Researcher: The target is the electron transfer flavoprotein alpha/beta-subunit N-terminal domain-containing protein from Pseudomonadota.

Target sequence: MKKQILVIAKCNKVEALRVGVGLTLLNDAVQIDVLGGIEDSPEIREQLEVVDFAEIPYALLDESASAYSRLAADVLRADVVYVI

Starting minibinder: SNFIENAEMSEEVEEGLKEAFGEAVEETGIDKDEVKEIILEIRRKTIFVNSSEEVVDEVVEYYKKKVDEVESDKKSKQEVLAFFLYVLFKYLN

Predicted starting complex, target first:
């Protein structure tokens, strides 16, 4: 049974992106929601390239009310949520 | 440790909690018991990799107590969850 997995990138965004890629390789449906800004670093650029290549959907959410509403919708749809 | 007594839970955070919770509860499609069940379901399906389980549980219990203190009896699931997540992630900051 294919699970719907949400990865919320809050504290360690490089780790969150890496986990999201890994979970997709295990044949689960993954959505990545990034809260707050994302740093421009070689590690982030490398992971985003992998995410883009794997066609993993991700959202860059600020911390506005509408962003939290979107995040809530994503959480409600998910079977498992990782907060990283 | 007590979430409210933590120095990182400043007066600003407490004010934000009260404001966010009040607004969420006043617009409702679900009752207080359903709110609590949704929060517990979310807690069960969520893995916090970089945060202590005790801190998360303290926030959950605090939120459940605040739900009991509100007179309004219905909210949409998404609105309730959005404000809970706002509260939680402000603390985990």
């Amino acid at each position: 049974m294919k699970k719907q997995i949400l990865v919320i990138a809050k504290c360690n965004k490089v780790e969150a992106l890496r986990v999201g890629v890994g979970l997709t390789l295990l044949n689960d449906a993954v959505q990545i929601d990034v809260l707050g800004g994302i740093e421009d670093s070689p590690e982030i650029r490398e992971q985003l390239e992998v995410v883009d290549f794997a066609e993993i959907p991700y959202a860059l959410l600020d911390e506005s009310a509408s962003a939290y509403s979107r995040l809530a919708a994503d959480v409600l749809r998910a079977d498992v949520v990782y907060v990283i | 440790s007590n979430f409210i007594e933590n120095a990182e839970m400043s007066e600003e955070v407490e004010e934000g909690l009260k404001e966010a919770f009040g607004e969420a509860v006043e617009e409702t499609g679900i009752d207080k018991d359903e709110v609590k069940e949704i929060i517990l379901e979310i807690r069960r399906k969520t893995i916090f990799v970089n945060s202590s389980e005790e801190v998360v549980d303290e926030v959950v219990e605090y939120y459940k107590k605040k739900v009991d203190e509100v007179e309004s009896d219905k909210k949409s699931k998404q609105e309730v969850l959005a404000f809970f997540l706002y509260v939680l992630f402000k603390y985990l900051n």

Modeller: All structures and binding outcomes here are computed predictions, with no experiment behind them.

Researcher: True or false: changing the binder's K to F at position 45, I to A at 47, V to Y at 49 and L to W at 85 weakens binding.

Modeller: True, predicted binding is far weaker. No reliable pose remains. Positions 45, 47 and 49 originally pair backbones with target V81 and V83, and the new side chains may disturb that pairing.

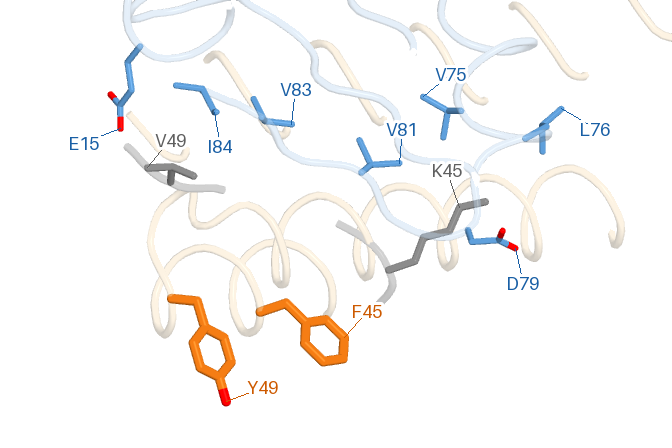
Binder K to F at 45 and V to Y at 49, overlaid on the parent pose near target V75, V81 and I84, with old side chains gray, new orange and target blue. Only one of the repeated predictions is pictured each time, with dashes for its possible hydrogen bonds; the description keeps to bonds found in a majority of the models.

Researcher: What is expected from I to Q at position 42, Q to Y at 78 and L to W at 85?

Modeller: Likely impaired binding relative to the parent sequence. Binder W85 reaches target I8 and V83, but position 78 loses its hydrogen bonds to target S69, and polar Q42 only grazes target V75.

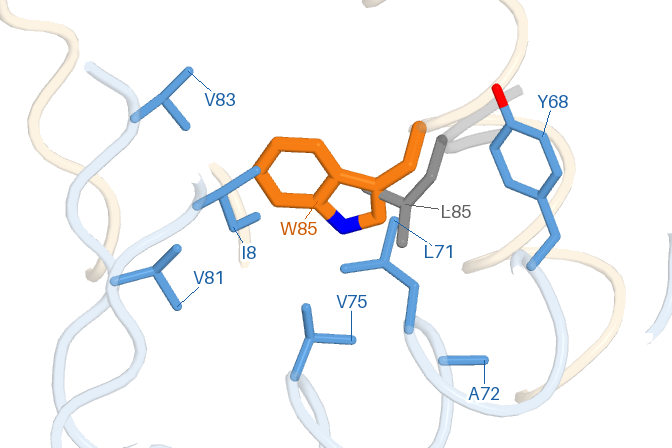
Binder L to W at 85, near target I8, L71, V75 and V83.

Researcher: Do T to N at position 46, F to Y at 48 and F to L at 89 improve affinity?

Modeller: No, predicted affinity is poorer, and the pose uncertain. Binder F89 sits among target I8, L35, Y68, L71 and V83, a hydrophobic pocket that leucine may fill less well.

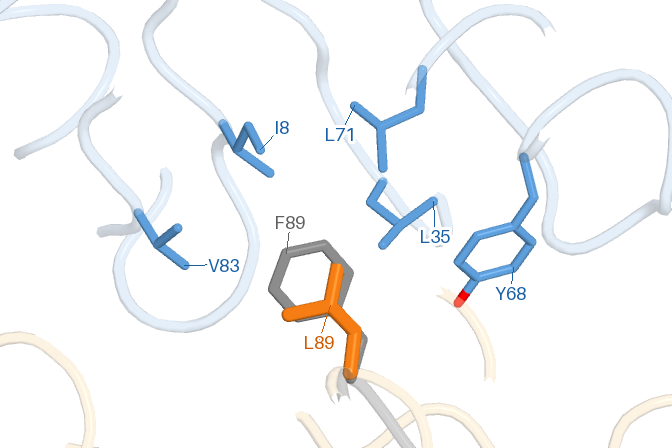
Binder F to L at 89, near target I8, L35 and Y68.

Researcher: Is the binder poorer with N to V at position 50, L to Y at 81, L to Q at 85 and Y to I at 86?

Modeller: Yes, far poorer in prediction, with no dependable placement. The parent's helix 4 leucines cover target L71, A72, V75 and L76, a greasy surface that probably suits glutamine badly.

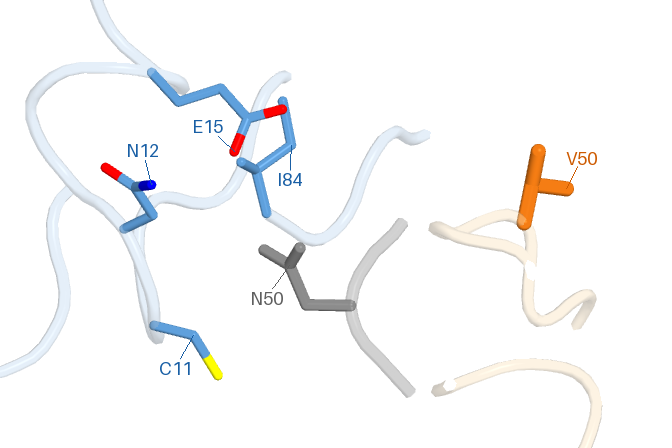
Binder N to V at 50, overlaid on the parent pose near target C11, N12 and E15.

Researcher: True or false: K to R at position 45, F to Y at 48 and F to Y at 89 weaken binding.

Modeller: True, modelled binding weakens, and the pose is unresolved. Both phenylalanines contact target V83, where added hydroxyls may be costly to bury.

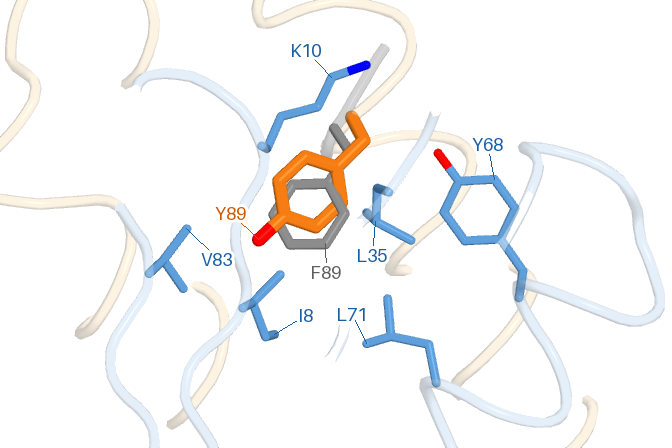
Binder F to Y at 89, near target I8, Y68 and V83.

Researcher: What is expected from V to I at position 13, A to V at 20, I to L at 38 and F to M at 89?

Modeller: Likely improved binding, so this becomes the parent sequence. Flexible M89 keeps most pocket contacts, trading target L71 for K10, and binder N50 gains a hydrogen bond to target E15. The other edits make little contact, though none is tested alone.

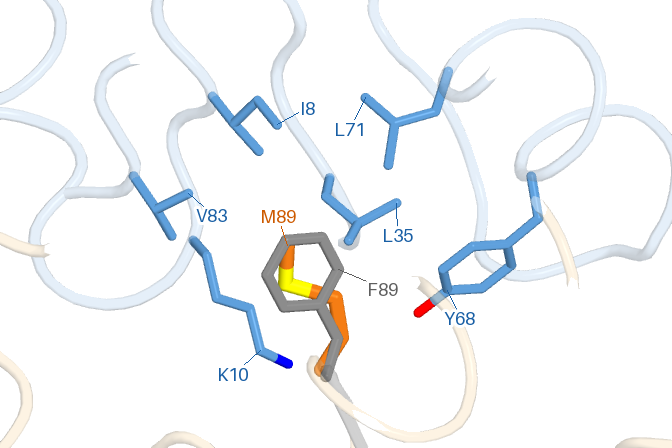
Binder F to M at 89, near target I8, K10 and L71.

Researcher: Do K to M at position 45, T to V at 46 and M to W at 89 improve affinity?

Modeller: No, predicted affinity is far poorer. Binder W89 keeps the pocket contacts, but the pose shifts: positions 45 and 46 disengage, and binder I47 loses its pairing with target V81. Methionine cannot supply lysine's side-chain hydrogen bonds, which may contribute.

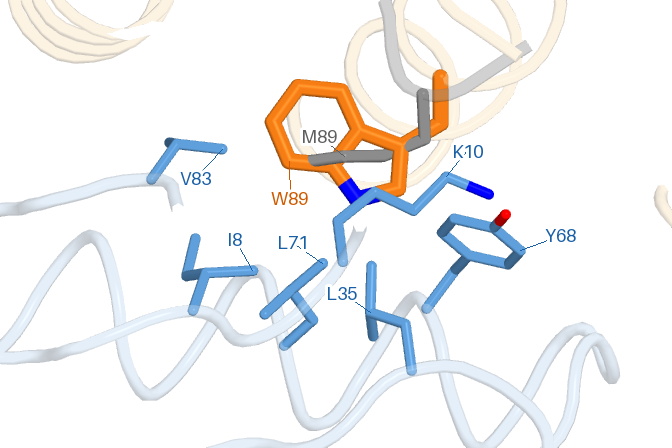
Binder M to W at 89, near target I8, L35 and Y68.

Researcher: Is the binder poorer with F to D at position 48, Q to W at 78 and A to Q at 82?

Modeller: Yes, it is predicted to be far poorer, without a trustworthy pose. Aspartate brings charge to a position facing target V83, while glutamine may crowd target Y68.

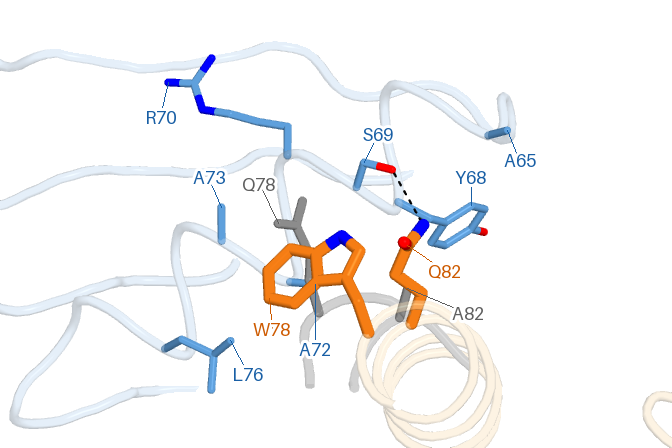
Binder Q to W at 78 and A to Q at 82, near target Y68, S69 and A73.

Researcher: True or false: L to F at position 81, L to M at 85 and M to K at 89 weaken binding.

Modeller: True, computed binding falls sharply, and placement is uncertain. All three parent residues meet nonpolar target surface, and burying lysine beside target I8 and L35 is probably unfavorable.

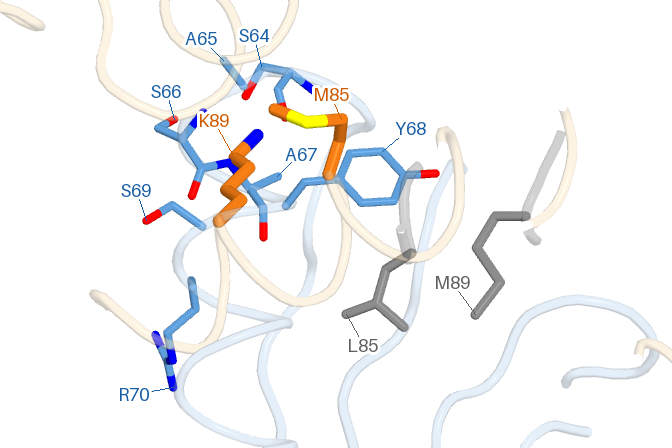
Binder M to K at 89 and L to M at 85, overlaid on the parent pose near target A65, Y68 and S69.

Researcher: What is expected from T to S at position 46, N to A at 50, Y to V at 86 and N to R at 93?

Modeller: Likely much impaired binding, with no clear pose. Alanine cannot keep the hydrogen bond to target E15, and smaller residues at 46 and 86 may cover target V81 and Y68 less well.

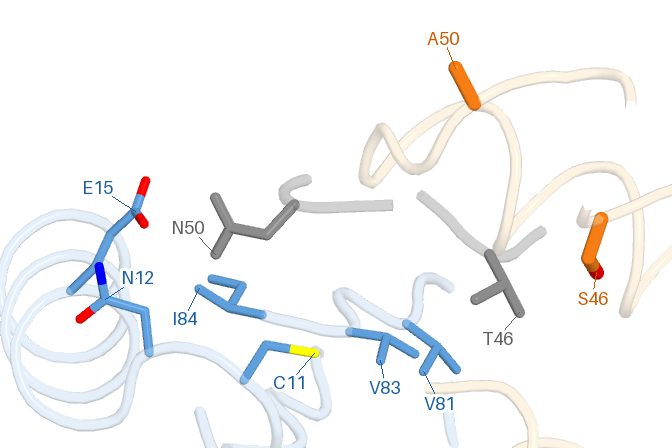
Binder N to A at 50 and T to S at 46, overlaid on the parent pose near target E15 and V81.

Researcher: Do A to R at position 24, Q to L at 78 and F to L at 83 improve affinity?

Modeller: Yes, predicted affinity is far better, making this the parent sequence. Binder R24 only brushes target L76, L83 has no steady contact, and position 78 gives up its bonds to target S69. The benefit seems indirect: binder F21 and K45 gain contacts with target L76, and binder K90 forms a salt bridge with target E63, although binder N50 and L81 lose contacts.

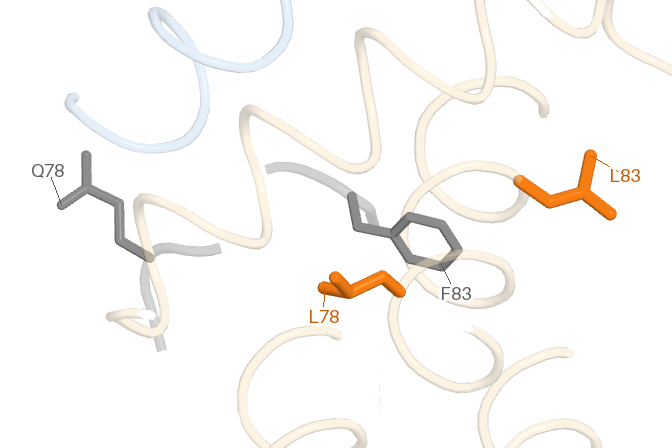
Binder Q to L at 78 and F to L at 83, with the old binder overlaid on the new pose.

Researcher: Is the binder poorer with E to K at position 34, E to N at 41 and V to I at 67?

Modeller: Yes, far poorer in prediction. None steadily contacts the target before or after, yet the pose shifts, separating binder F21 from target L76 and breaking the salt bridge. Local contacts don't explain why.

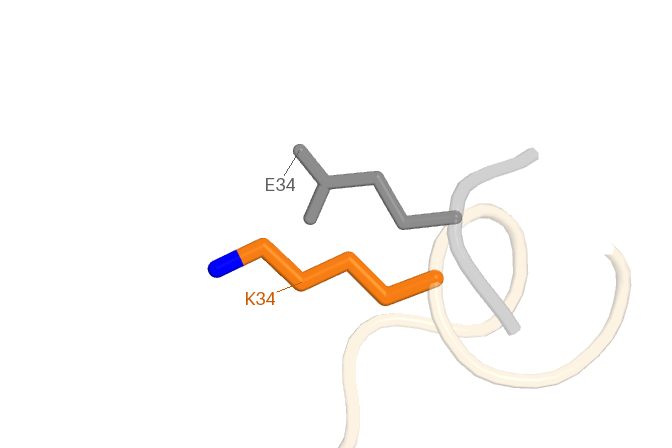
Binder E to K at 34, with no target residue close enough to draw.

Researcher: True or false: E to Q at position 12, T to D at 46, L to K at 92 and N to S at 93 weaken binding.

Modeller: True, expected binding is far weaker, with no settled pose. Aspartate may suit target V81 poorly, and the tail edits may disturb contacts with target K10 and C11.

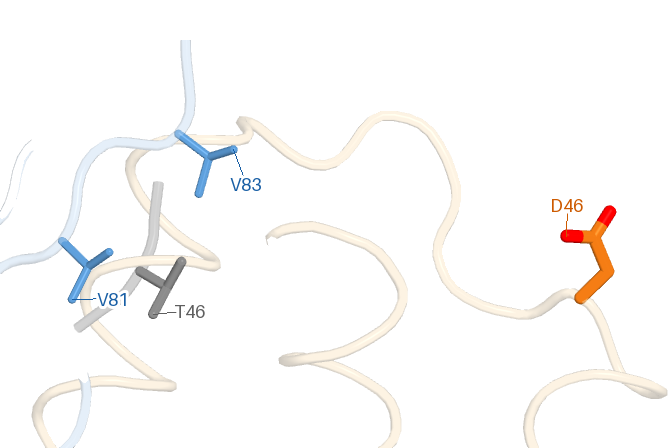
Binder T to D at 46, overlaid on the parent pose near target V81 and V83.

Researcher: What is expected from G to A at position 16, L to I at 38, K to E at 75 and M to F at 89?

Modeller: Likely much impaired binding. Binder F89 adds packing against target V75 and V83, but position 16 loses its backbone bond to target S69, and binder F21 leaves target L76. Alanine's methyl may reposition helix 1.

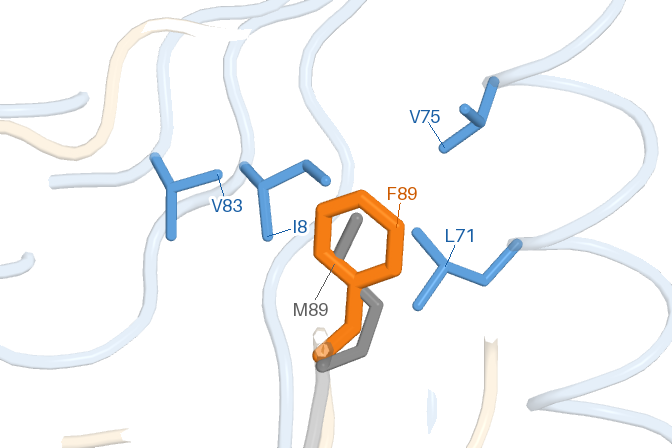
Binder M to F at 89, near target I8, L71, V75 and V83.

Researcher: Do E to V at position 12, V to I at 20, F to L at 48 and L to K at 85 improve affinity?

Modeller: No, modelled affinity is far poorer, and the pose unreliable. Binder V20 and L85 both rest against target A72, where extra bulk or charge may fit badly.

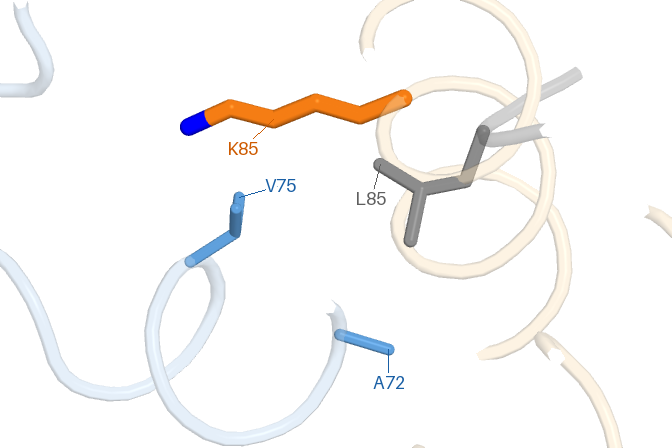
Binder L to K at 85, overlaid on the parent pose near target A72 and V75.

Researcher: Is the binder poorer with I to M at position 13, G to N at 16, N to W at 50 and K to D at 90?

Modeller: Yes, far poorer by prediction. Binder W50 gains packing against target C11, N12 and I84, but bonds from position 16 to target S69 and from 90 to target K10 and E63 disappear. Aspartate probably repels that glutamate.

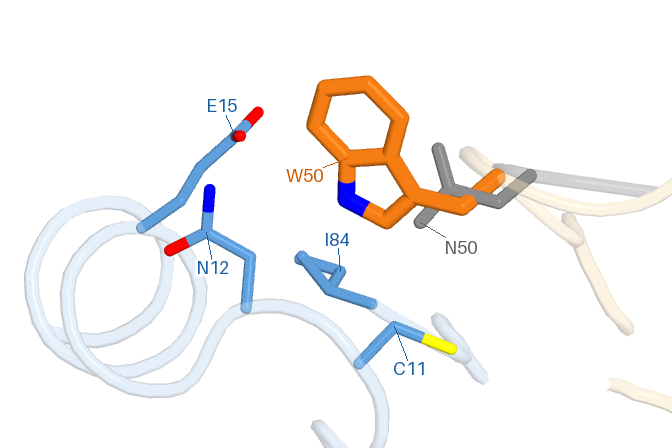
Binder N to W at 50, near target C11, N12 and I84.

Researcher: True or false: G to D at position 16, K to Y at 45, Y to N at 91 and L to I at 92 weaken binding.

Modeller: True, predicted binding is far weaker. The pose shifts, positions 16 and 45 disengage, and binder T46 and I47 lose target V81. Tyrosine probably cannot reproduce lysine's bonds to the target backbone.

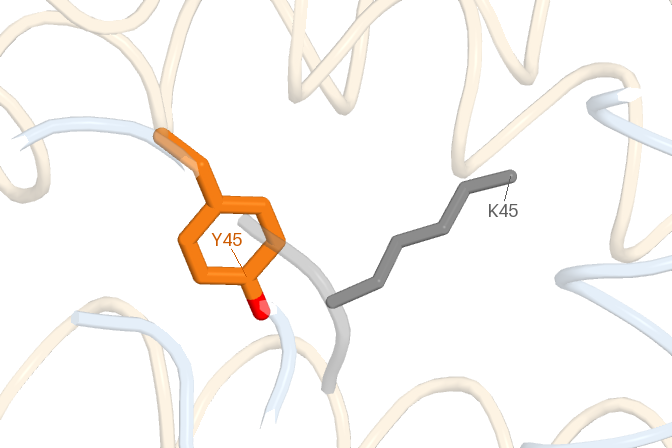
Binder K to Y at 45, with the old binder overlaid on the new pose.

Researcher: Which design is best overall?

Modeller: The one from trial 11, predicted to bind far better than the start. It carries I13, V20, L38 and M89 from trial 6, plus R24, L78 and L83.

Final sequence: SNFIENAEMSEEIEEGLKEVFGERVEETGIDKDEVKELILEIRRKTIFVNSSEEVVDEVVEYYKKKVDEVESDKKSKLEVLALFLYVLMKYLN

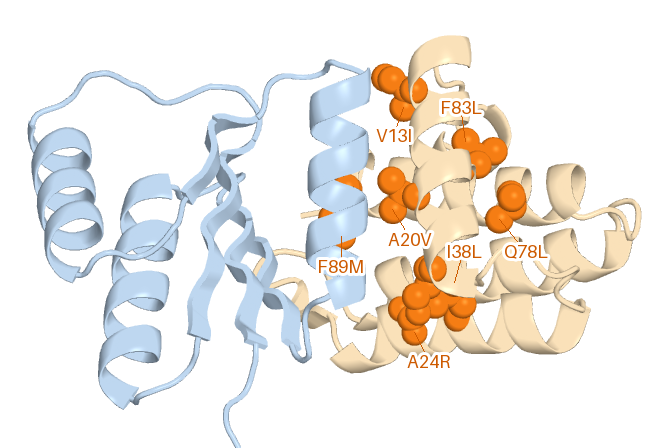
The final complex, with the target pale blue, the binder pale orange and side chains changed from the start as orange spheres.

Researcher: What does this target want from a binder?

Modeller: Every trial combines edits, so individual preferences are inferences. The predictions favor backbone pairing of binder positions 45, 47 and 49 with target V81 and V83, supported by uncharged T46 and hydrophobic I47, F48 and V49. Lysine at 45 also bonds to the backbone of target V75, L76 and A78.

Against the target helix from A65 to L76, they favor nonpolar or aromatic side chains at binder 13, 17, 20, 21, 42, 85 and 86, with glycine at 16. Methionine suits 89, beside target I8 and L71, and lysine suits 90, opposite target E63.

They disfavor charge at 46, 48, 85 or 89, added bulk at 16, and replacing either lysine. Extra packing appears not to compensate for lost hydrogen bonds, and even edits away from the interface can shift the modelled pose.